# Editing a minibinder against an AraC-type transcription regulator

The target is an AraC-type helix-turn-helix transcription regulator from Trichococcus.

Target sequence: MVYEYCAAVRDFSTRHYSLLVKKAVNYIHMHLEEDLSLSIIADELYVNASHLSRKFKAETSKSIVDYINQKRIEEAKRYLERGNVSITEVALMVGFNDLNYFSRVFKKTTSLSPSQYSKHCFTET

Starting binder sequence: GLDLRRPADRRAYDSLRGRLNRAFAPYQRLHAAARSRAERALVYRIFLRRLRRIYLEVAENPGLRAVWREIAGRQRRAAQ

All structures and binding effects described here come from computation, not from measurement.

## 1. Arg53 to Asn and Ile54 to Met

On binder helix 2, Arg53 forms a salt bridge with target Glu33, and Ile54 grazes target Glu34. With both edits, predicted binding is stronger, and this mutant becomes the baseline. Asn53 hydrogen-bonds to Glu33, while Met54 still only brushes Glu34. A neutral polar partner seems sufficient here, though neither edit can be credited alone.

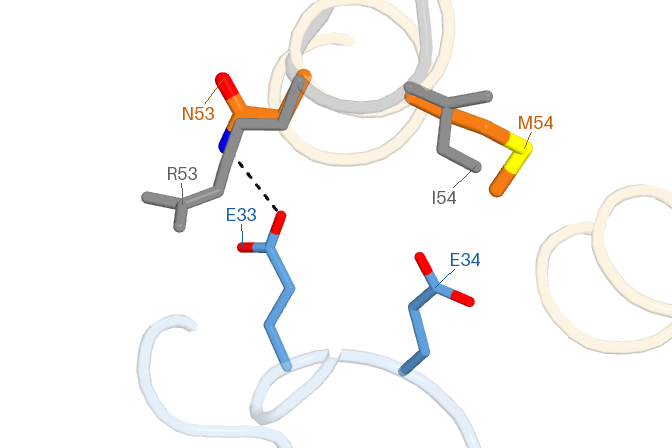
Arg53 to Asn and Ile54 to Met, with old side chains gray, new ones orange, and target Glu33 and Glu34 blue. Only one of the repeated predictions is pictured each time, with dashes for its possible hydrogen bonds; some don't hold up in repeat predictions, and the text doesn't count them.

## 2. Arg29 to Ala and Met54 to Arg

Binder Arg29, on helix 1, lightly contacts target Asn97, as Met54 does target Glu34. The mutant comes out far behind in the prediction, with no reliable placement on the target. Such faint original contacts do not explain so large a loss.

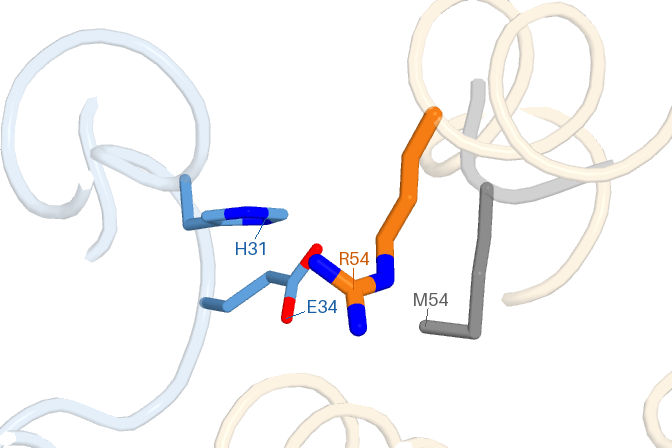
Met54 to Arg, overlaid on the baseline pose, near target His31 and Glu34.

## 3. Ala59 to Arg

Ala59, on binder helix 2, makes no consistent contact with the target. The edit is predicted to be neutral and is not kept. Arginine finds no lasting partner either, which probably explains why its charge matters little.

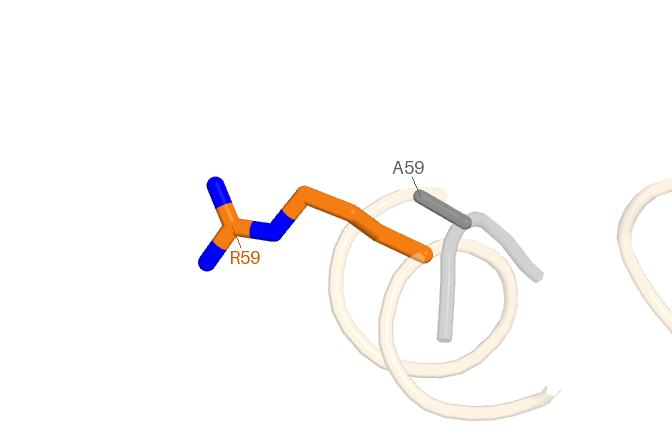
Ala59 to Arg, with no target residue close enough to draw.

## 4. Arg11 to Trp and Leu42 to Pro

Binder Arg11, on helix 1, rests against target Tyr46, and Leu42, on helix 2, against target Thr88, Glu89 and Leu92. Computed binding goes down sharply, leaving the bound arrangement uncertain. Proline may both distort the helix and remove leucine's packing, but its effect cannot be separated from tryptophan's.

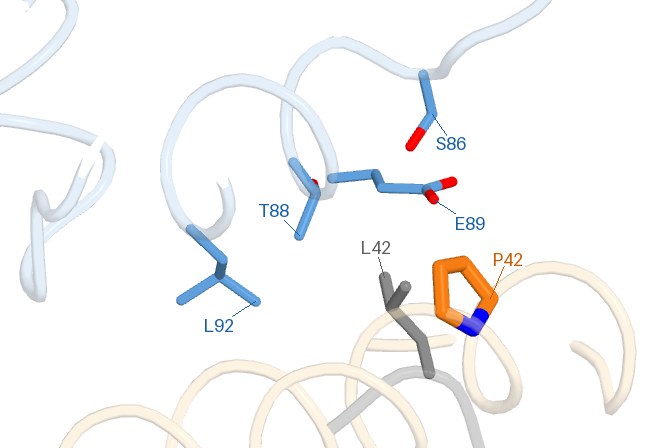
Leu42 to Pro beside target Ser86, Thr88, Glu89 and Leu92.

## 5. Arg19 to Lys and Arg49 to Ser

Binder Arg19, on helix 1, hydrogen-bonds to target His31 and pairs with Glu34. Arg49, on helix 2, pairs with target Glu33, lies against Met93, and hydrogen-bonds to Tyr79 and the Met93 backbone. The mutant is a much poorer predicted binder, without a dependable pose. Arginine's branched tip can serve several partners at once, which lysine and serine probably cannot match.

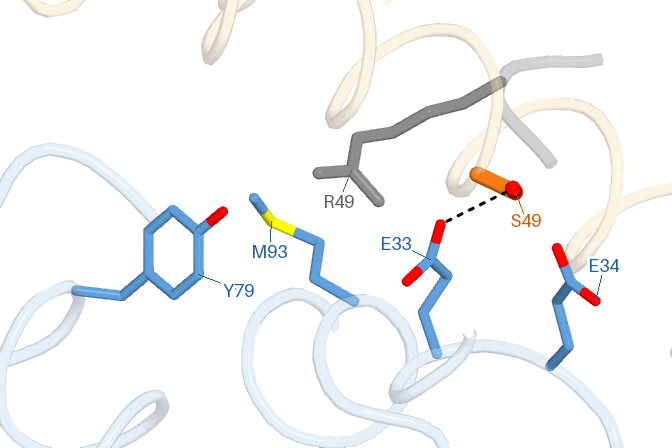
Arg49 to Ser with target Glu33, Glu34, Tyr79 and Met93.

## 6. Arg11 to Trp and Ser15 to His

Along binder helix 1, Arg11 meets target Tyr46 and Ser15 hydrogen-bonds to target Glu44. Predicted binding is far weaker, and no clear docking emerges. Bulky rings may fit poorly here. Both mutants containing Trp11 fare badly, but neither isolates it.

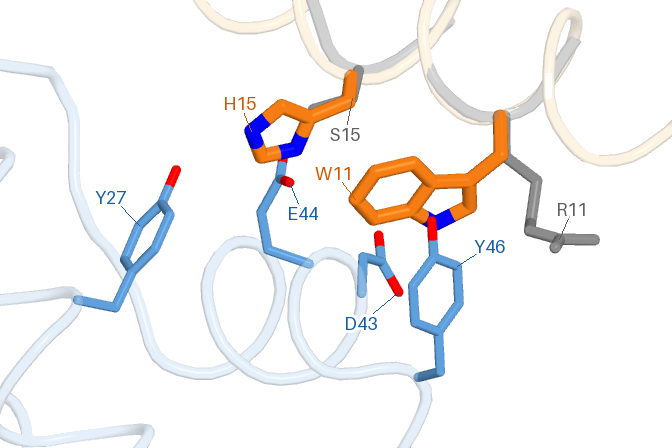
Arg11 to Trp and Ser15 to His, overlaid on the baseline pose, near target Tyr27, Asp43, Glu44 and Tyr46.

## 7. Ile46 to Leu and Arg50 to Gln

On binder helix 2, Ile46 sits against target Leu92. Arg50 touches target Glu33 and hydrogen-bonds to Asn97 and the Leu92 backbone. The pair is predicted to be strongly deleterious, and the binder's position is unresolved. Glutamine's shorter reach and missing charge, or leucine's different branching, could be responsible.

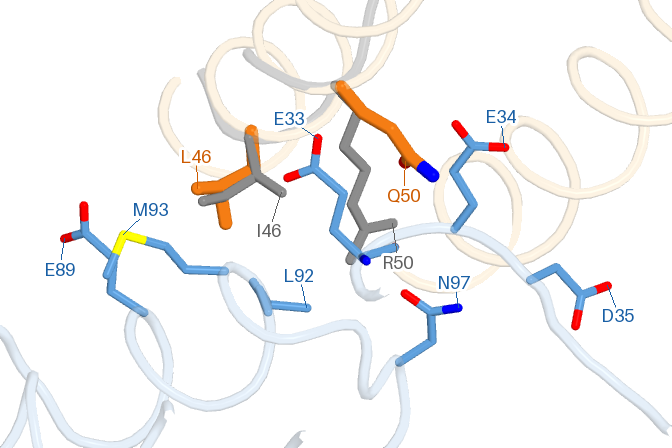
Ile46 to Leu and Arg50 to Gln, overlaid on the baseline pose, near target Glu33, Leu92, Met93 and Asn97.

## 8. Arg50 to Asn

Binder Arg50, which spans target Glu33, Leu92 and Asn97, now changes alone. Computed binding goes down steeply, with no trustworthy pose. Asparagine can donate hydrogen bonds, but it is uncharged and probably too short to link these partners.

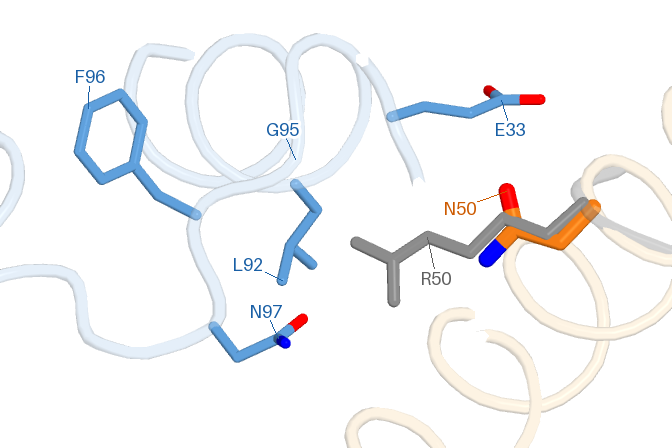
Arg50 to Asn, overlaid on the baseline pose, near target Glu33, Leu92 and Asn97.

## 9. Arg6 to Asn

Arg6 lies in a binder loop and has no regular target partner. The mutant comes out ahead in the prediction and becomes the baseline. Asn6 has no such partner either, so the contacts leave the gain unexplained.

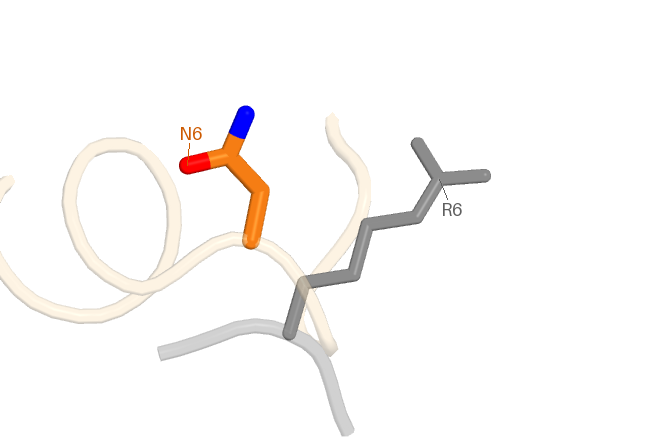
Arg6 to Asn, with the old binder overlaid on the new pose and no target residue nearby.

## 10. Pro26 to Asn and Arg76 to Ile

Binder Pro26, on helix 1, skims target Asn97, while Arg76, on helix 3, makes no lasting target contact. The result is a better predicted binder, and both edits carry forward. Asn26 hydrogen-bonds to Asn97. That bond, or relieving a helix of proline, may help, although Ile76 could also contribute.

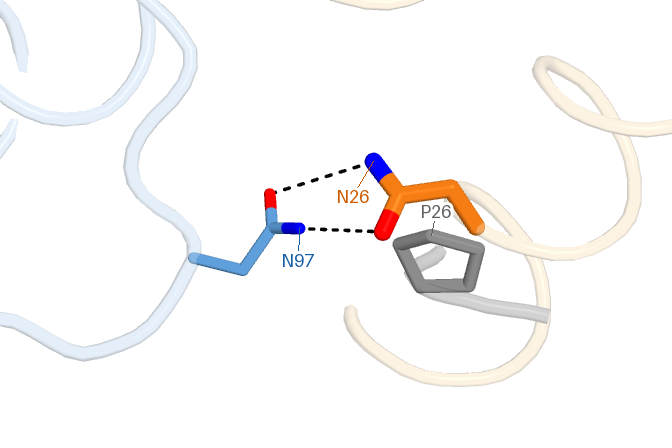
Pro26 to Asn beside target Asn97.

## 11. Glu57 to Ser

Glu57, on binder helix 2, holds its negative charge near target Glu34. Predicted binding is essentially unchanged, so the baseline stays. Ser57 grazes target His31. Elsewhere, binder Asn26 gains a hydrogen bond to target Asp35 and packing against Asn97, while binder Arg50 loses its packing against target Glu33. Any relief of repulsion appears small or offset.

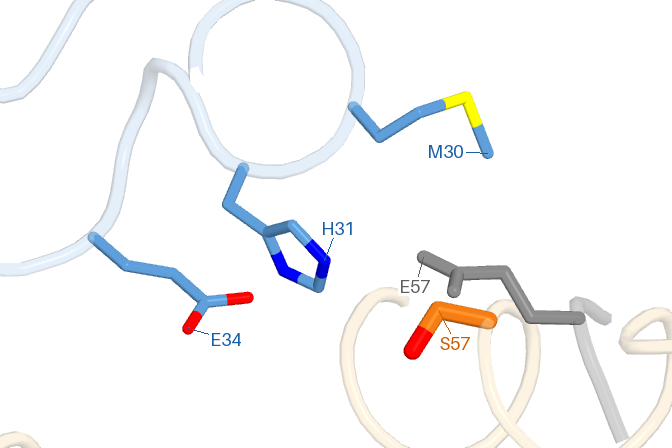
Glu57 to Ser near target Met30, His31 and Glu34.

## 12. Met54 to Asn

In the current baseline, binder Met54 leans against target Glu34. Computed binding goes down, and methionine stays. Asn54 hardly reaches Glu34, suggesting that methionine's longer, nonpolar chain covers the glutamate's carbon stem better.

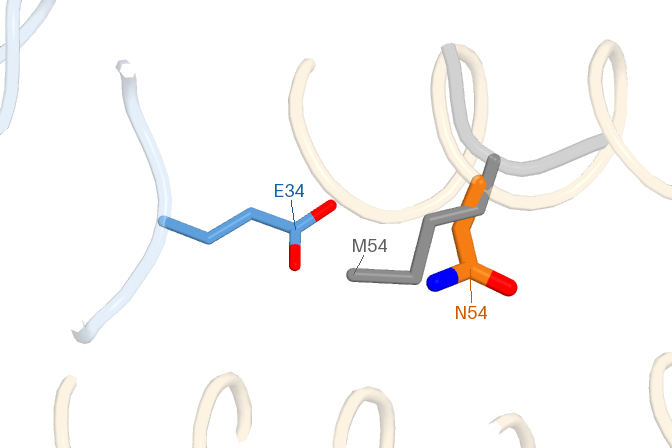
Met54 to Asn beside target Glu34.

## 13. Asn26 to Met and Leu42 to His

Binder Asn26 hydrogen-bonds to target Asn97, and Leu42 nestles against target Glu89 and Leu92. Predicted binding is much weaker, and the model settles on no convincing complex. Methionine lacks asparagine's amide, and polar histidine may suit Leu92 poorly, so either edit could account for the loss.

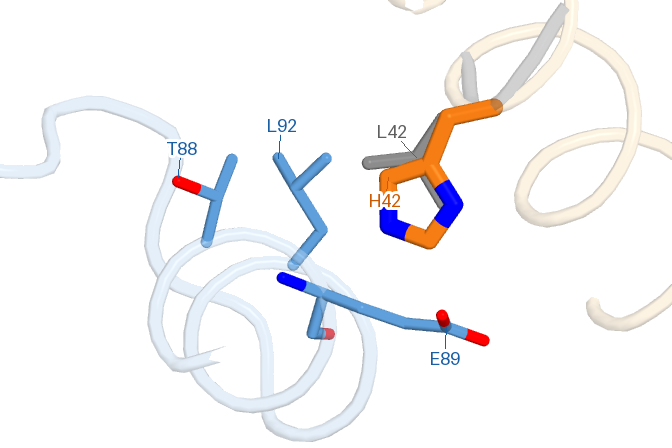
Leu42 to His, overlaid on the baseline pose, near target Thr88, Glu89 and Leu92.

## 14. Ile46 to Phe

Binder Ile46 covers the hydrophobic target residues Leu92 and Met93. This edit is predicted to be highly deleterious. Phe46 still touches both, but binder Arg49 loses its hydrogen bond to target Tyr79 and its packing against Met93. The larger ring probably crowds this neighbour, one helical turn away.

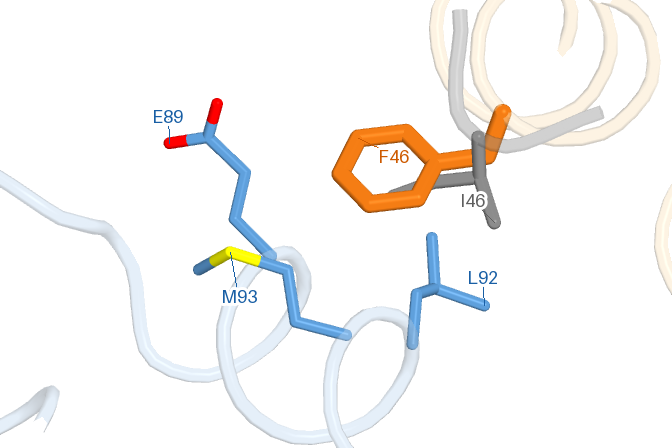
Ile46 to Phe with target Glu89, Leu92 and Met93.

## 15. Ser15 to Arg and Arg50 to Phe

Binder Ser15 hydrogen-bonds to target Glu44. In this baseline, Arg50 lies along target Glu33 and hydrogen-bonds to the backbones of Glu33 and Leu92. The mutant comes out far behind in the prediction and cannot be placed reliably. Phenylalanine's ring cannot donate those bonds, a likely cause given mutant 8, though Arg15 may add to the loss.

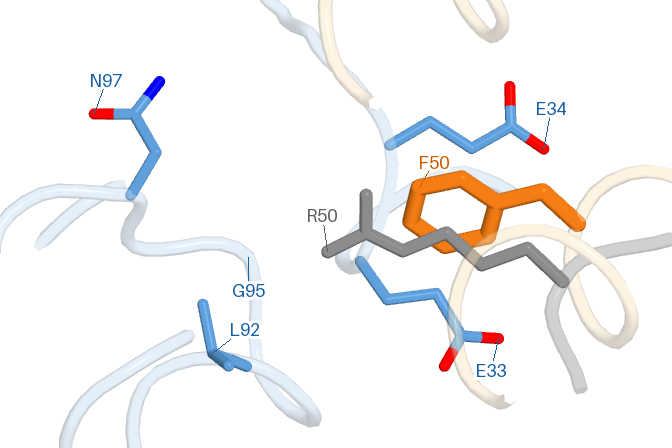
Arg50 to Phe among target Glu33, Glu34, Leu92, Gly95 and Asn97.

## 16. Ser15 to Lys and Asn26 to Ser

Binder Ser15 and Asn26 hydrogen-bond to target Glu44 and Asn97, respectively. Replacing both gives a far poorer predicted binder. Lys15 forms a salt bridge with Glu44, but Ser26 has no consistent partner, and binder Arg49 no longer rests against target Met93. The new charge pair apparently fails to offset these losses, though neither edit is tested alone.

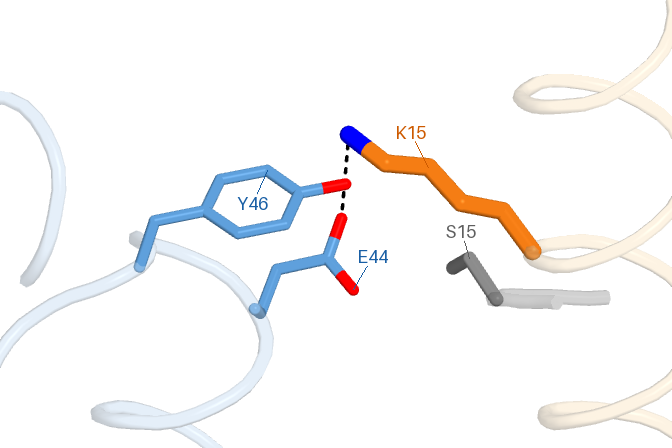
Ser15 to Lys near target Glu44 and Tyr46.

## 17. Pro7 to Ile

Pro7, early in binder helix 1, has no persistent target contact. Computed binding goes up, and the edit is kept. Ile7 gains no partner, while binder Asn26 gains packing against target Asn97 and binder Arg49 loses its hydrogen bond to target Tyr79. An indirect effect on the helix is possible, but the contacts offer no clear explanation.

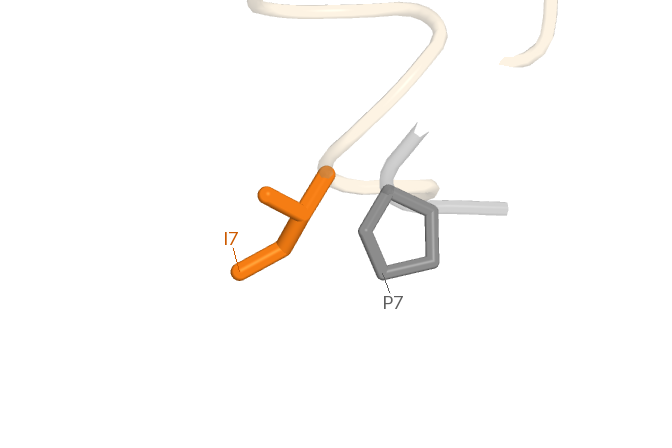
Pro7 to Ile, with no target residue close enough to draw.

## The final design and what the target favors

Mutant 17 is the best design overall: GLDLRNIADRRAYDSLRGRLNRAFANYQRLHAAARSRAERALVYRIFLRRLRNMYLEVAENPGLRAVWREIAGRQIRAAQ

It carries Arg6 to Asn, Pro7 to Ile, Pro26 to Asn, Arg53 to Asn, Ile54 to Met and Arg76 to Ile. Its predicted binding is far stronger than the starting design's, and its interface is modelled with confidence.

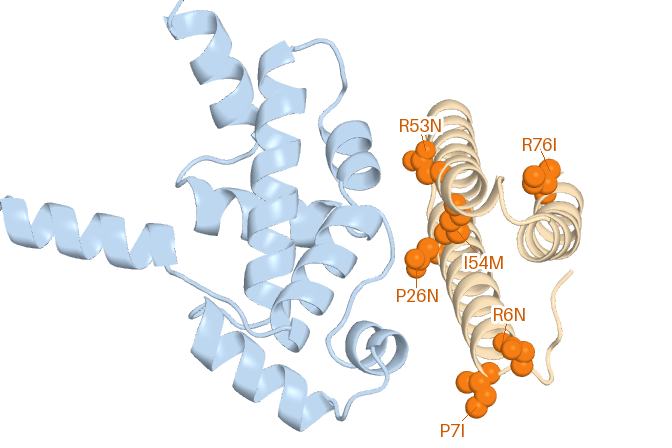
The final complex, with the target pale blue, the binder pale orange, and side chains that differ from the start as orange spheres.

The predictions favor a small hydrophobic patch surrounded by polar contacts. On binder helix 2, aliphatic Leu42 and Ile46 cover the target surface around Leu92 and Met93. Binder Arg45 and Arg49 pair with target Glu89 and Glu33, while Arg49 and Arg50 use their long side chains to reach the target backbone. Polar Asn53 suits target Glu33, and methionine is preferred to asparagine at binder position 54.

On binder helix 1, the favored design keeps Arg11 against target Tyr46, small polar Ser15 at target Glu44, Arg19 at target His31 and Glu34, and Arg22 against target Asp35 and Ile40. Binder Asn26 and Leu30 meet target Asn97.

The clearest things to avoid are phenylalanine at binder position 46 and replacing Arg50. With less certainty, because the edits come in pairs, the predictions also disfavor proline or histidine at 42, tryptophan at 11, large side chains at 15, and giving up Arg19, Asn26 or Arg49.